# Reading a nanobody interface on a PqqD family protein

Target, PqqD family protein: MLAMKIEISDEVLFQEVSGETVLLDLASEQYFGLDAVGTRVWQLLGAGASAEAVVETLLEEYEVEREQLAADIDELLGRLAEAGLIRIVDEAGD

Starting nanobody, the first parent sequence, numbered sequentially along the chain: QVQLVESGGGLVQAGGSLRLSCAASGYLDDTYILGWFRQAPGKEREGVAAMNNDGSMTLYADSVKGRFTISRDKGKNTVYLQMDSLKPEDTATYYCAALLALYRGRPDWQWGQGTQVTVSS

The two are predicted to dock like this:
């Protein structure tokens, strides 16, 4: 399920401080903290990367097994989507 | 750690304007997000406007978009909410808040005590 296109919500504020990021959904007032790896994922999503591209990029940046990384990223994306901070899209555009 | 004090609330007729100020005591360097929230009697607190610390992003609740503007003066360590074209529905206690990292802790909100805004029809 990592080949899906990911869109960051237009209703999310974020700020990086010291390599970690906080995301806020103003409407729900929920916020989400990202550590260094999660911050890297968020940066890549903001640059337009697909979930698959995020995995590929992080495999080049970290010494980790592909299957473990893909599972960790899938879990993170699921939590972000459940919180309304991203939207997972089957197809691009309308 | 950080104390936030709101001012500028009051009674105003519909269509009028108010400017709320939020003075921060302490350093905001580790702040992620600055915001304004409001709570009317019998309602849940709701987010009104927020900005990230570097000022590159602002967001507004749909109900205030185009009428309210959040800003800050970094030199005075102060956050503002300019409220124009006020409606009776904007009547509420307004709170300034900062989302910041505590020492070795998760980010959490620091809240001001609130300032009352009452808009008469």
């Amino acid at each position: 399920m990592l080949a899906m296109k990911i869109e960051i919500s237009d209703e999310v504020l974020f700020q990086e401080v010291s390599g970690e990021t906080v995301l806020l959904d103003l409407a729900s007032e929920q916020y989400f903290g990202l550590d260094a790896v999660g911050t890297r994922v968020w940066q890549l999503l903001g640059a337009g990367a697909s979930a698959e591209a995020v995995v590929e990029t992080l495999l080049e940046e970290y010494e980790v097994e592909r299957e473990q990384l893909a599972a960790d990223i899938d879990e993170l994306l699921g939590r972000l989507a459940e919180a309304g901070l991203i939207r997972i899209v089957d197809e691009a555009g309308d | 750690q950080v104390q936030l004090v709101e001012s500028g609330g009051g009674l105003v007729q519909a269509g009028g304007s108010l400017r709320l100020s939020c003075a921060a005591s302490g350093y905001l360097d580790d702040t992620y997000i600055l915001g304004w929230f409001r709570q009317a009697p019998g309602k849940e607190r709701e987010g009104v406007a927020a900005m990230n610390n570097d000022g590159s992003m602002t967001l507004y609740a749909d109900s205030v978009k185009g009428r309210f503007t959040i800003s800050r003066d970094k030199g005075k360590n102060t956050v503002y909410l300019q409220m124009d074209s006020l409606k009776p529905e904007d009547t509420a206690t307004y709170y300034c808040a900062a989302l910041l990292a505590l020492y070795r802790g998760r980010p959490d909100w620091q809240w001001g005590q609130g300032t009352q805004v009452t808009v008469s029809s």

Structures and binding effects alike are calculated here, not measured, and only experiments could confirm them.

## CDR3 and CDR2 against the strands

What happens if L99, in CDR3, becomes arginine (L99R)?

Prediction: computed binding goes down sharply, so the parent sequence stays unchanged. L99 sits against the target's V22 and Y31. With R99 the model finds no placement it can trust, so there are no new contacts to read. A likely reason is that a charged side chain is a poor match for a spot where leucine meets valine and an aromatic ring.

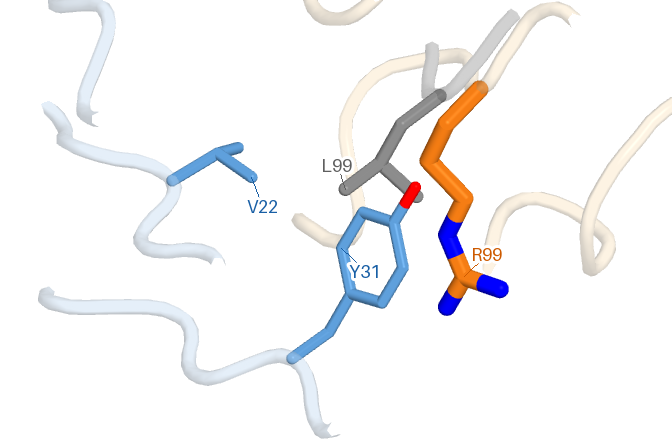
Close-up of L99R with the old side chain in gray, the new one in orange and the target's V22 and Y31 in blue. In every panel, a dashed line is a polar contact in that particular model; the description keeps to bonds found in a majority of the models.

What if CDR2 and CDR3 change together, as L59I/L99T?

Prediction: this variant is predicted to bind far worse, and neither substitution is kept. In the parent sequence, L59 lies against the target's E11, V12 and L13, while L99 covers V22 and Y31. No reliable pose emerges for the pair. Threonine is smaller and more polar than leucine, which may weaken the CDR3 contact, but the blame cannot be divided between the two.

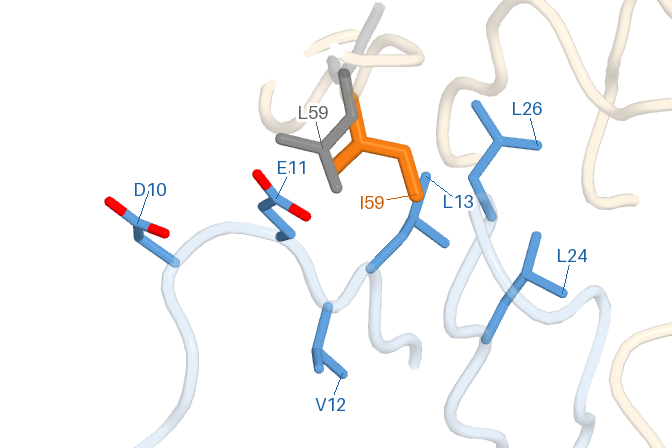
Close-up of L59I with the target's D10, E11, V12, L13, L24 and L26.

How does N52D/L59Y, a pair within CDR2, compare?

Prediction: the pair is expected to reduce affinity greatly, and the parent sequence carries on as before. N52 uses its side chain to hydrogen-bond to the backbone of the target's F14 and also rests on Q15; L59 covers E11, V12 and L13. The variant has no dependable pose. Aspartate brings a negative charge and tyrosine a bulkier ring, and either could disturb this edge.

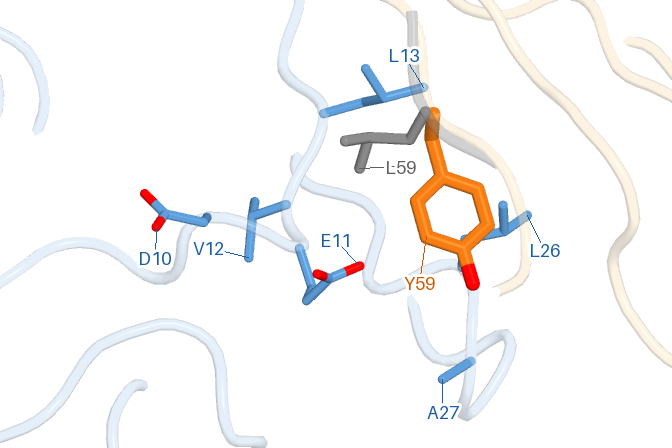
Close-up of L59Y, laid onto the earlier design's pose, with the target's D10, E11, V12, L13, L26 and A27.

## CDR1 and its neighbors

Y32 is a large aromatic residue in CDR1. What does cutting it back to glycine (Y32G) do?

Prediction: computed binding goes up, and Y32G is carried forward into the parent sequence. Y32 covers the target's Q15, V17, T21 and V22, whereas G32 only grazes Q15, V17 and V22. Elsewhere, the binder's D54 gains contact with Q15, A101 with V17 and P107 with G33, although P107 loses a backbone hydrogen bond to Y31. Perhaps the smaller residue lets its neighbors sit closer.

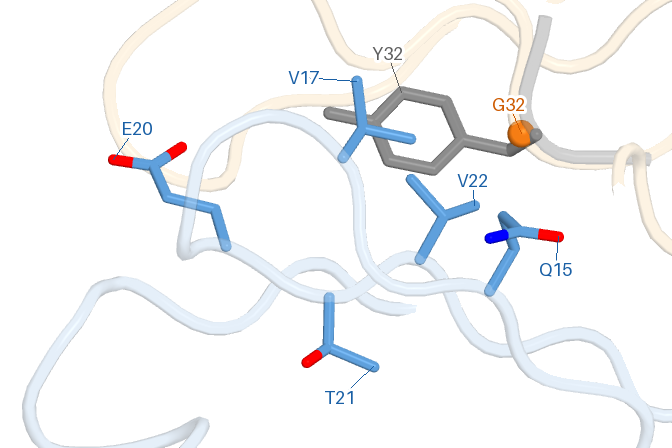
Close-up of Y32G with the target's Q15, V17, E20, T21 and V22.

Returning to CDR3, what follows from L99Y/G105K?

Prediction: the double variant is predicted to bind much worse and is dropped. L99 touches the target's V22 and Y31, and the backbone of G105 hydrogen-bonds to E20. Lysine might seem a good partner for an acidic glutamate, yet the model offers no convincing pose. Both new side chains are much larger than the old ones, which may be the difficulty, though the pair does not show which matters more.

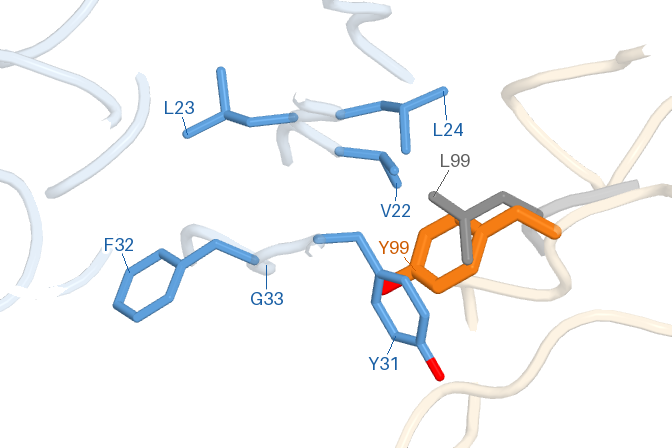
Close-up of L99Y with the target's V22, L23, L24, Y31, F32 and G33.

Would a larger hydrophobic residue serve at CDR1 position 33, as in I33W?

Prediction: it is expected to reduce affinity severely, leaving the parent sequence as it is. I33 fits against the target's L13 and L24, two hydrophobic leucines. W33 is hydrophobic too, but its placement cannot be trusted. Since the general character is similar, the extra size is the likelier problem.

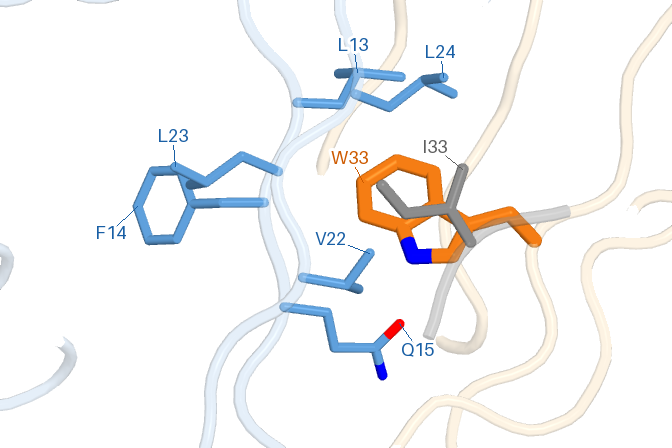
Close-up of I33W with the target's L13, F14, Q15, V22, L23 and L24.

And if N52 in CDR2 becomes tyrosine (N52Y), with nothing else altered?

Prediction: computed binding falls steeply, and N52 is retained. Its side chain makes a hydrogen bond to the backbone of the target's F14 and rests on Q15. Tyrosine can also hydrogen-bond, but it is much larger, so it may not fit in the space asparagine uses. The variant's pose is too uncertain to show what replaces the old contacts.

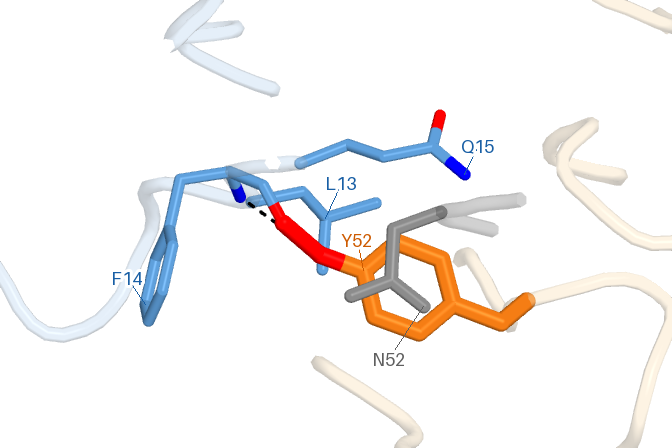
Close-up of N52Y with the target's L13, F14 and Q15.

What does T31D/G32Y do, adding an acid in CDR1 while restoring tyrosine at position 32?

Prediction: far weaker binding is computed, so T31 and G32 remain. D31 presses on the target's V17, which T31 only grazes, and Y32 scarcely meets Q15. Meanwhile, N52 loses its side-chain hydrogen bond to the backbone of F14, D54 its backbone hydrogen bond to Q15, and N53 its packing on Q15. An acid against valine is a poor chemical match, but the two substitutions are not separated.

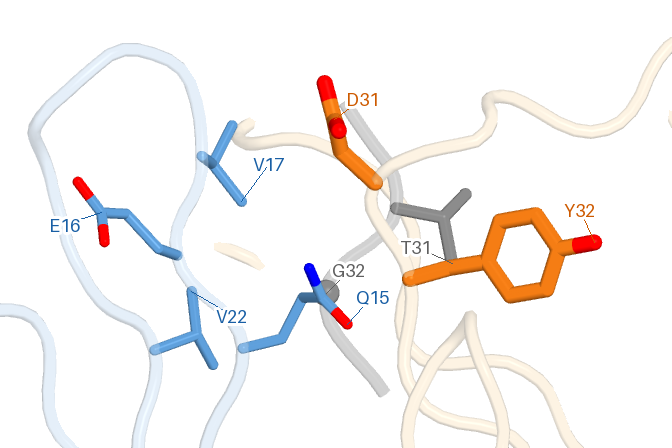
Close-up of T31D and G32Y with the target's Q15, E16, V17 and V22.

## The CDR3 contact surface

Can a broad aromatic residue do better in CDR3, in the variant L99W/Y103K?

Prediction: it is predicted to bind far worse, and the parent sequence is unchanged. W99 actually reaches more of the target, touching V22, L23, L24, Y31 and F32, where L99 meets only V22 and Y31. Position 103 has no steady contact before or after. Other binder residues lose ground: A50 leaves L26, D54 leaves Q15 and P107 leaves V22. The larger side chain may displace them, so added contact at one position is no guarantee of a better whole.

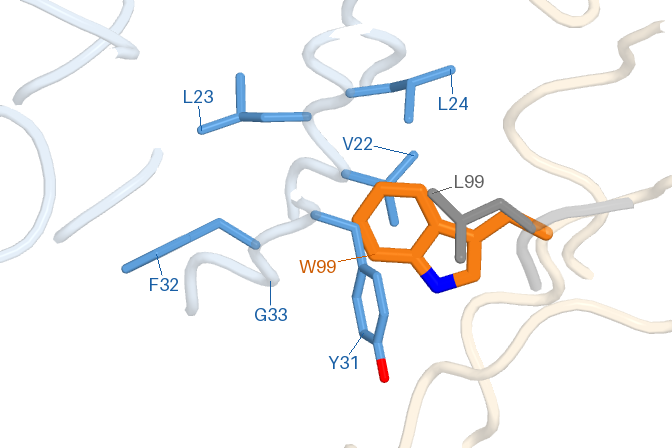
Close-up of L99W with the target's V22, L23, L24, Y31, F32 and G33.

What of a negative charge at the same position, L99D?

Prediction: computed binding drops heavily, and L99 stays. Leucine's contacts with the target's V22 and Y31 have no trustworthy replacement in the model. Aspartate is both shorter and charged, a plausible mismatch for this largely hydrophobic contact.

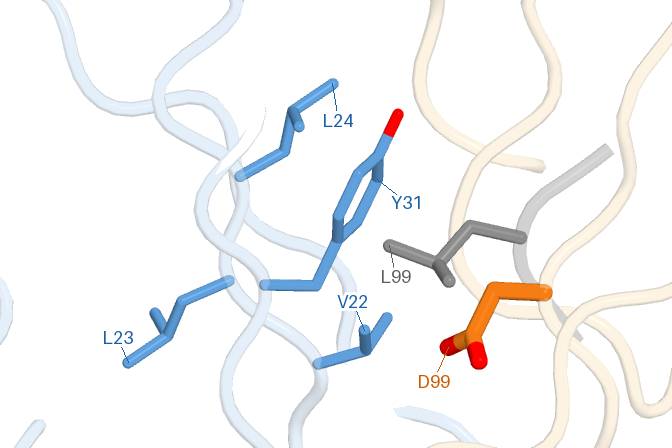
Close-up of L99D with the target's V22, L23, L24 and Y31.

What if L59M in CDR2 is joined by P107I in CDR3?

Prediction: the pair is expected to enhance affinity, and both substitutions enter the parent sequence. M59 keeps contact with the target's E11 and L13 but gives up V12. I107 still covers Y31, F32 and G33 while releasing V22, and the backbone of R104 gains a hydrogen bond to E20. Both new side chains remain hydrophobic, which suits these contacts, but the separate contributions are unknown.

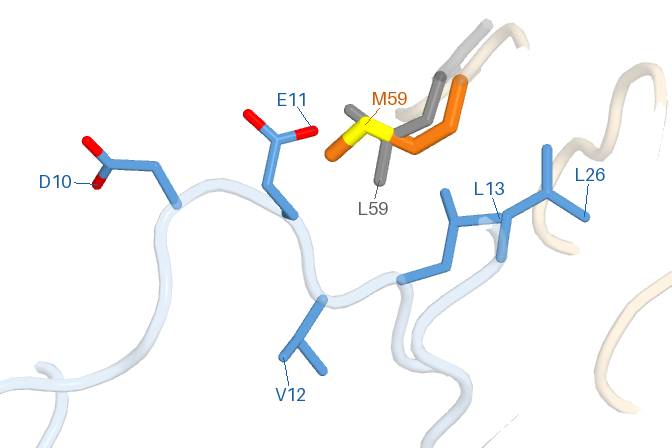
Close-up of L59M with the target's D10, E11, V12, L13 and L26.

Next, G105L/I107G swaps small for large at one CDR3 position and large for small at another. What changes?

Prediction: computed binding goes down by a large margin, so G105 and I107 are kept. L105 has no steady contact, whereas the backbone of G105 hydrogen-bonds to the target's E20. G107 only brushes Y31, losing the hold of I107 on Y31, F32 and G33. R104 also loses its backbone hydrogen bond to E20. The missing hydrophobic side chain at 107 probably hurts, though the change at 105 may contribute.

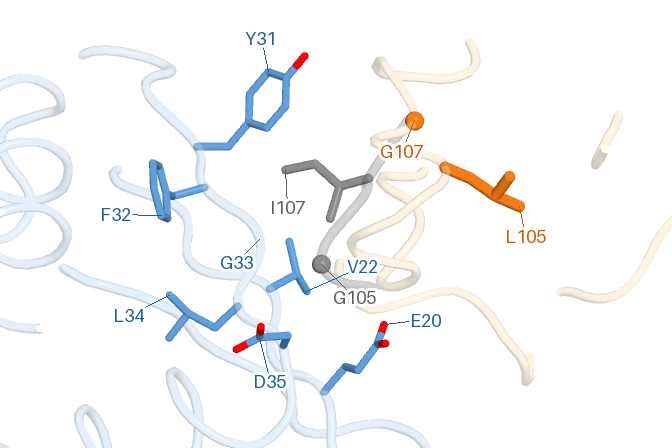
Close-up of I107G and G105L with the target's E20, V22, Y31, F32, G33, L34 and D35.

## CDR2 and CDR3 together

How does A50E/L102Y fare, with an acid in CDR2 and an aromatic ring in CDR3?

Prediction: it is predicted to bind far worse, and neither substitution is taken up. A50 rests on the target's L26, while E50 moves to L24. Position 102 does little more than graze E20 in either form. I33 loses V22, and F37 in the framework loses L26 and E29, although I107 gains V22. A charged glutamate against leucine is the more evident mismatch, but the pair leaves this unproven.

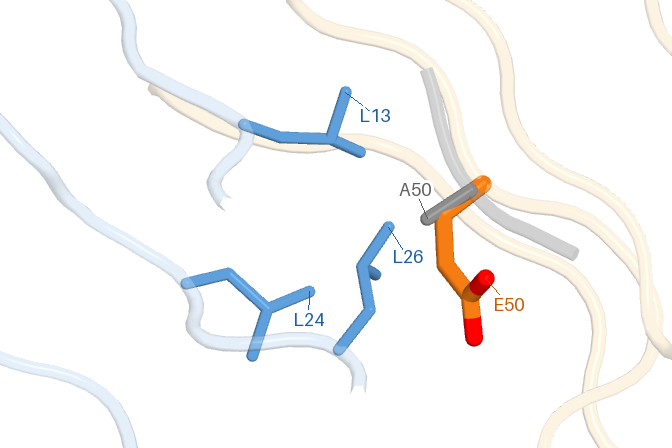
Close-up of A50E with the target's L13, L24 and L26.

Does a gentler pair, T31G/R104K, change the picture?

Prediction: the variant is expected to reduce affinity, less drastically than the one before, and the parent sequence stands. G31 makes only slight contact with the target's Q15 and V17, much as T31 does with V17. K104 keeps the backbone hydrogen bond to E20. The one clear loss is D54's packing on Q15, and the contacts do not fully account for the result.

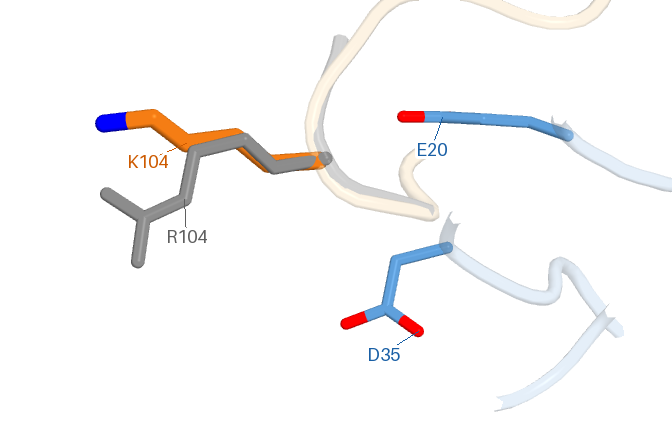
Close-up of R104K with the target's E20 and D35.

What comes of D54A/L99S, which trims one side chain in CDR2 and another in CDR3?

Prediction: computed binding declines greatly, so both original residues remain. D54 has a backbone hydrogen bond to the target's Q15 and also packs there; L99 covers V22 and Y31. The variant yields no pose worth interpreting. Serine is smaller and more polar than leucine, a plausible weakness, but this pair alone cannot assign the loss.

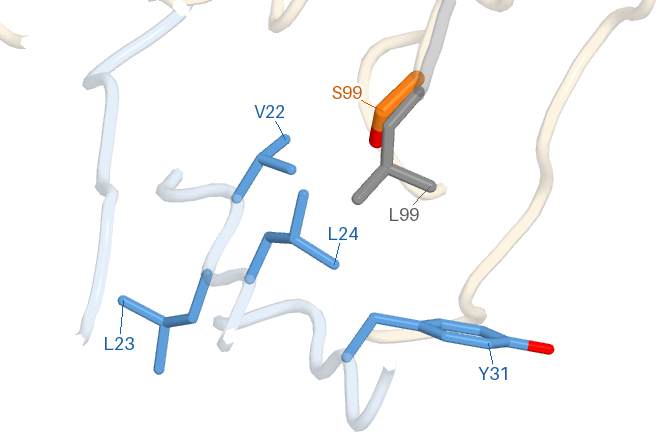
Close-up of L99S, laid onto the earlier design's pose, with the target's V22, L23, L24 and Y31.

What does D54A do by itself?

Prediction: computed binding stays about the same, and the parent sequence keeps D54. A54 retains the backbone hydrogen bond to the target's Q15 and loses only the side-chain packing. That side chain therefore seems to matter little here, which makes L99S, or its combination with D54A, the likelier source of the previous loss.

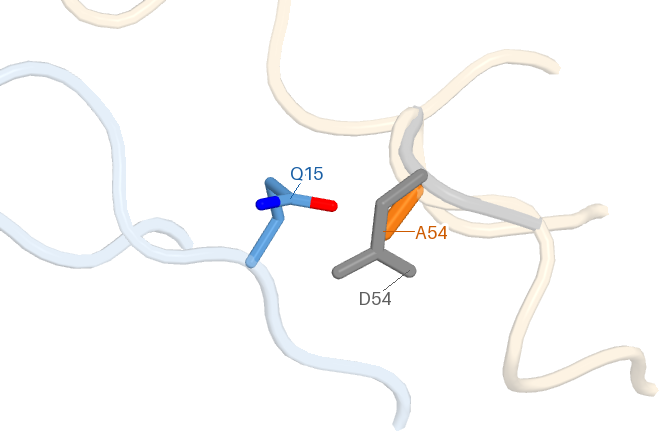
Close-up of D54A with the target's Q15.

Can hydrophobic residues replace both N52 and L99, as N52L/L99F?

Prediction: the variant is predicted to bind much worse and is set aside. L52 cannot supply the side-chain hydrogen bond that N52 makes to the backbone of the target's F14. F99 stays hydrophobic but is larger than the leucine that meets V22 and Y31. Either change may do harm, and the uncertain pose does not separate them.

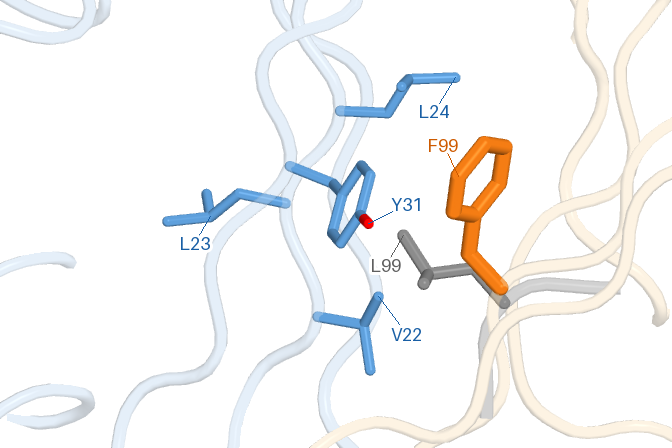
Close-up of L99F with the target's V22, L23, L24 and Y31.

What does a polar side chain do at CDR3 position 107, in I107N?

Prediction: computed binding goes down, though not drastically, and I107 stays. N107 still packs on the target's Y31 and gains a side-chain hydrogen bond to the backbone of G33, but it loses the packing on F32. The new bond apparently does not repay the lost hydrophobic contact.

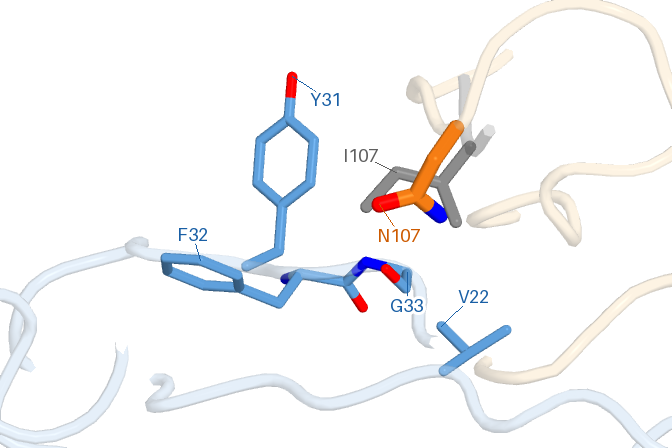
Close-up of I107N with the target's V22, Y31, F32 and G33.

Finally, what about N53D/I107P, which puts an acid in CDR2 and brings proline back to position 107?

Prediction: it is expected to reduce affinity, and the parent sequence holds. D53 keeps its backbone hydrogen bond to the target's Q15 and its packing there. P107 covers Y31, F32 and G33 and adds V22. The losses lie nearby: N52 drops its side-chain hydrogen bond to the backbone of F14, and D54 gives up both its contacts with Q15. The added charge at 53 may unsettle CDR2, but the role of proline is not isolated.

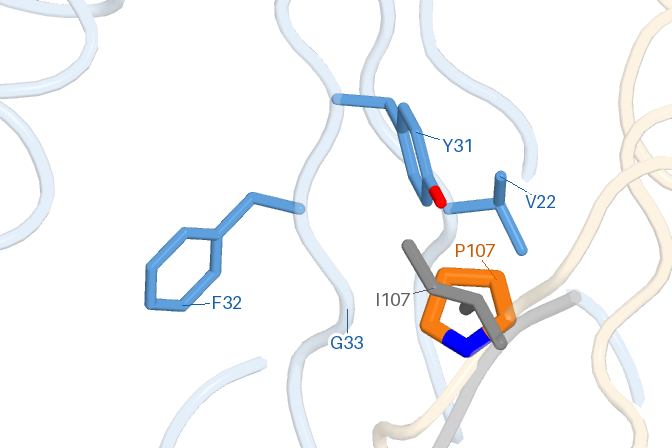
Close-up of I107P with the target's V22, Y31, F32 and G33.

The best design overall carries Y32G, L59M and P107I, and is predicted to bind far better than the starting nanobody: QVQLVESGGGLVQAGGSLRLSCAASGYLDDTGILGWFRQAPGKEREGVAAMNNDGSMTMYADSVKGRFTISRDKGKNTVYLQMDSLKPEDTATYYCAALLALYRGRIDWQWGQGTQVTVSS

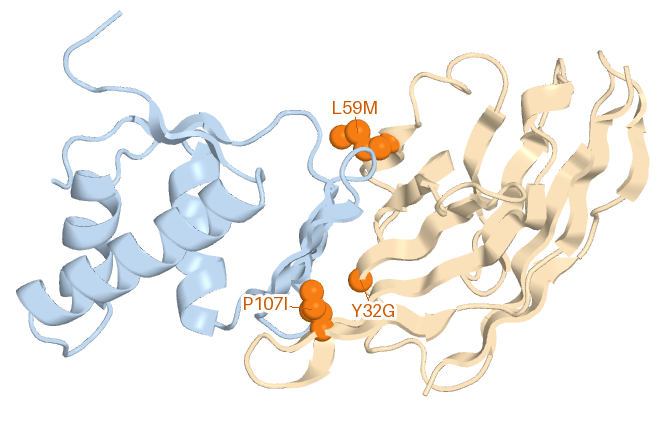
The whole final complex, with the target in pale blue, the binder in pale orange and the side chains that differ from the start as orange spheres.

## What this target wants from a binder

The predictions favor a hydrophobic core of closely fitted size. At position 99, leucine against the target's V22 and Y31 is the clearest requirement: arginine and aspartate each fail badly alone, and every pair that replaces this leucine, whether with a small polar or an aromatic residue, also fails badly. At 33, isoleucine suits L13, V22 and L24, while tryptophan looks too large.

Position 52 favors asparagine, whose side chain reaches the backbone of F14. Tyrosine alone is strongly disfavored, and aspartate and leucine appear only in losing pairs. The backbone hydrogen bonds from 53 and 54 to Q15 also seem worth keeping, though the side chain at 54 can shrink to alanine at little predicted cost.

Position 32 favors glycine over tyrosine. Methionine at 59 and isoleucine at 107 are favored as a pair. At 107, asparagine alone is worse, and glycine and proline do poorly in company, so a hydrophobic isoleucine facing Y31, F32 and G33 is the best-supported choice.

More tentatively, small residues at 50 and 105 look sensible, since their larger replacements occur only in losing pairs. What to avoid is charge in the hydrophobic core, oversized aromatic rings at 33, 52 and 99, and the assumption that more contacts must mean tighter predicted binding.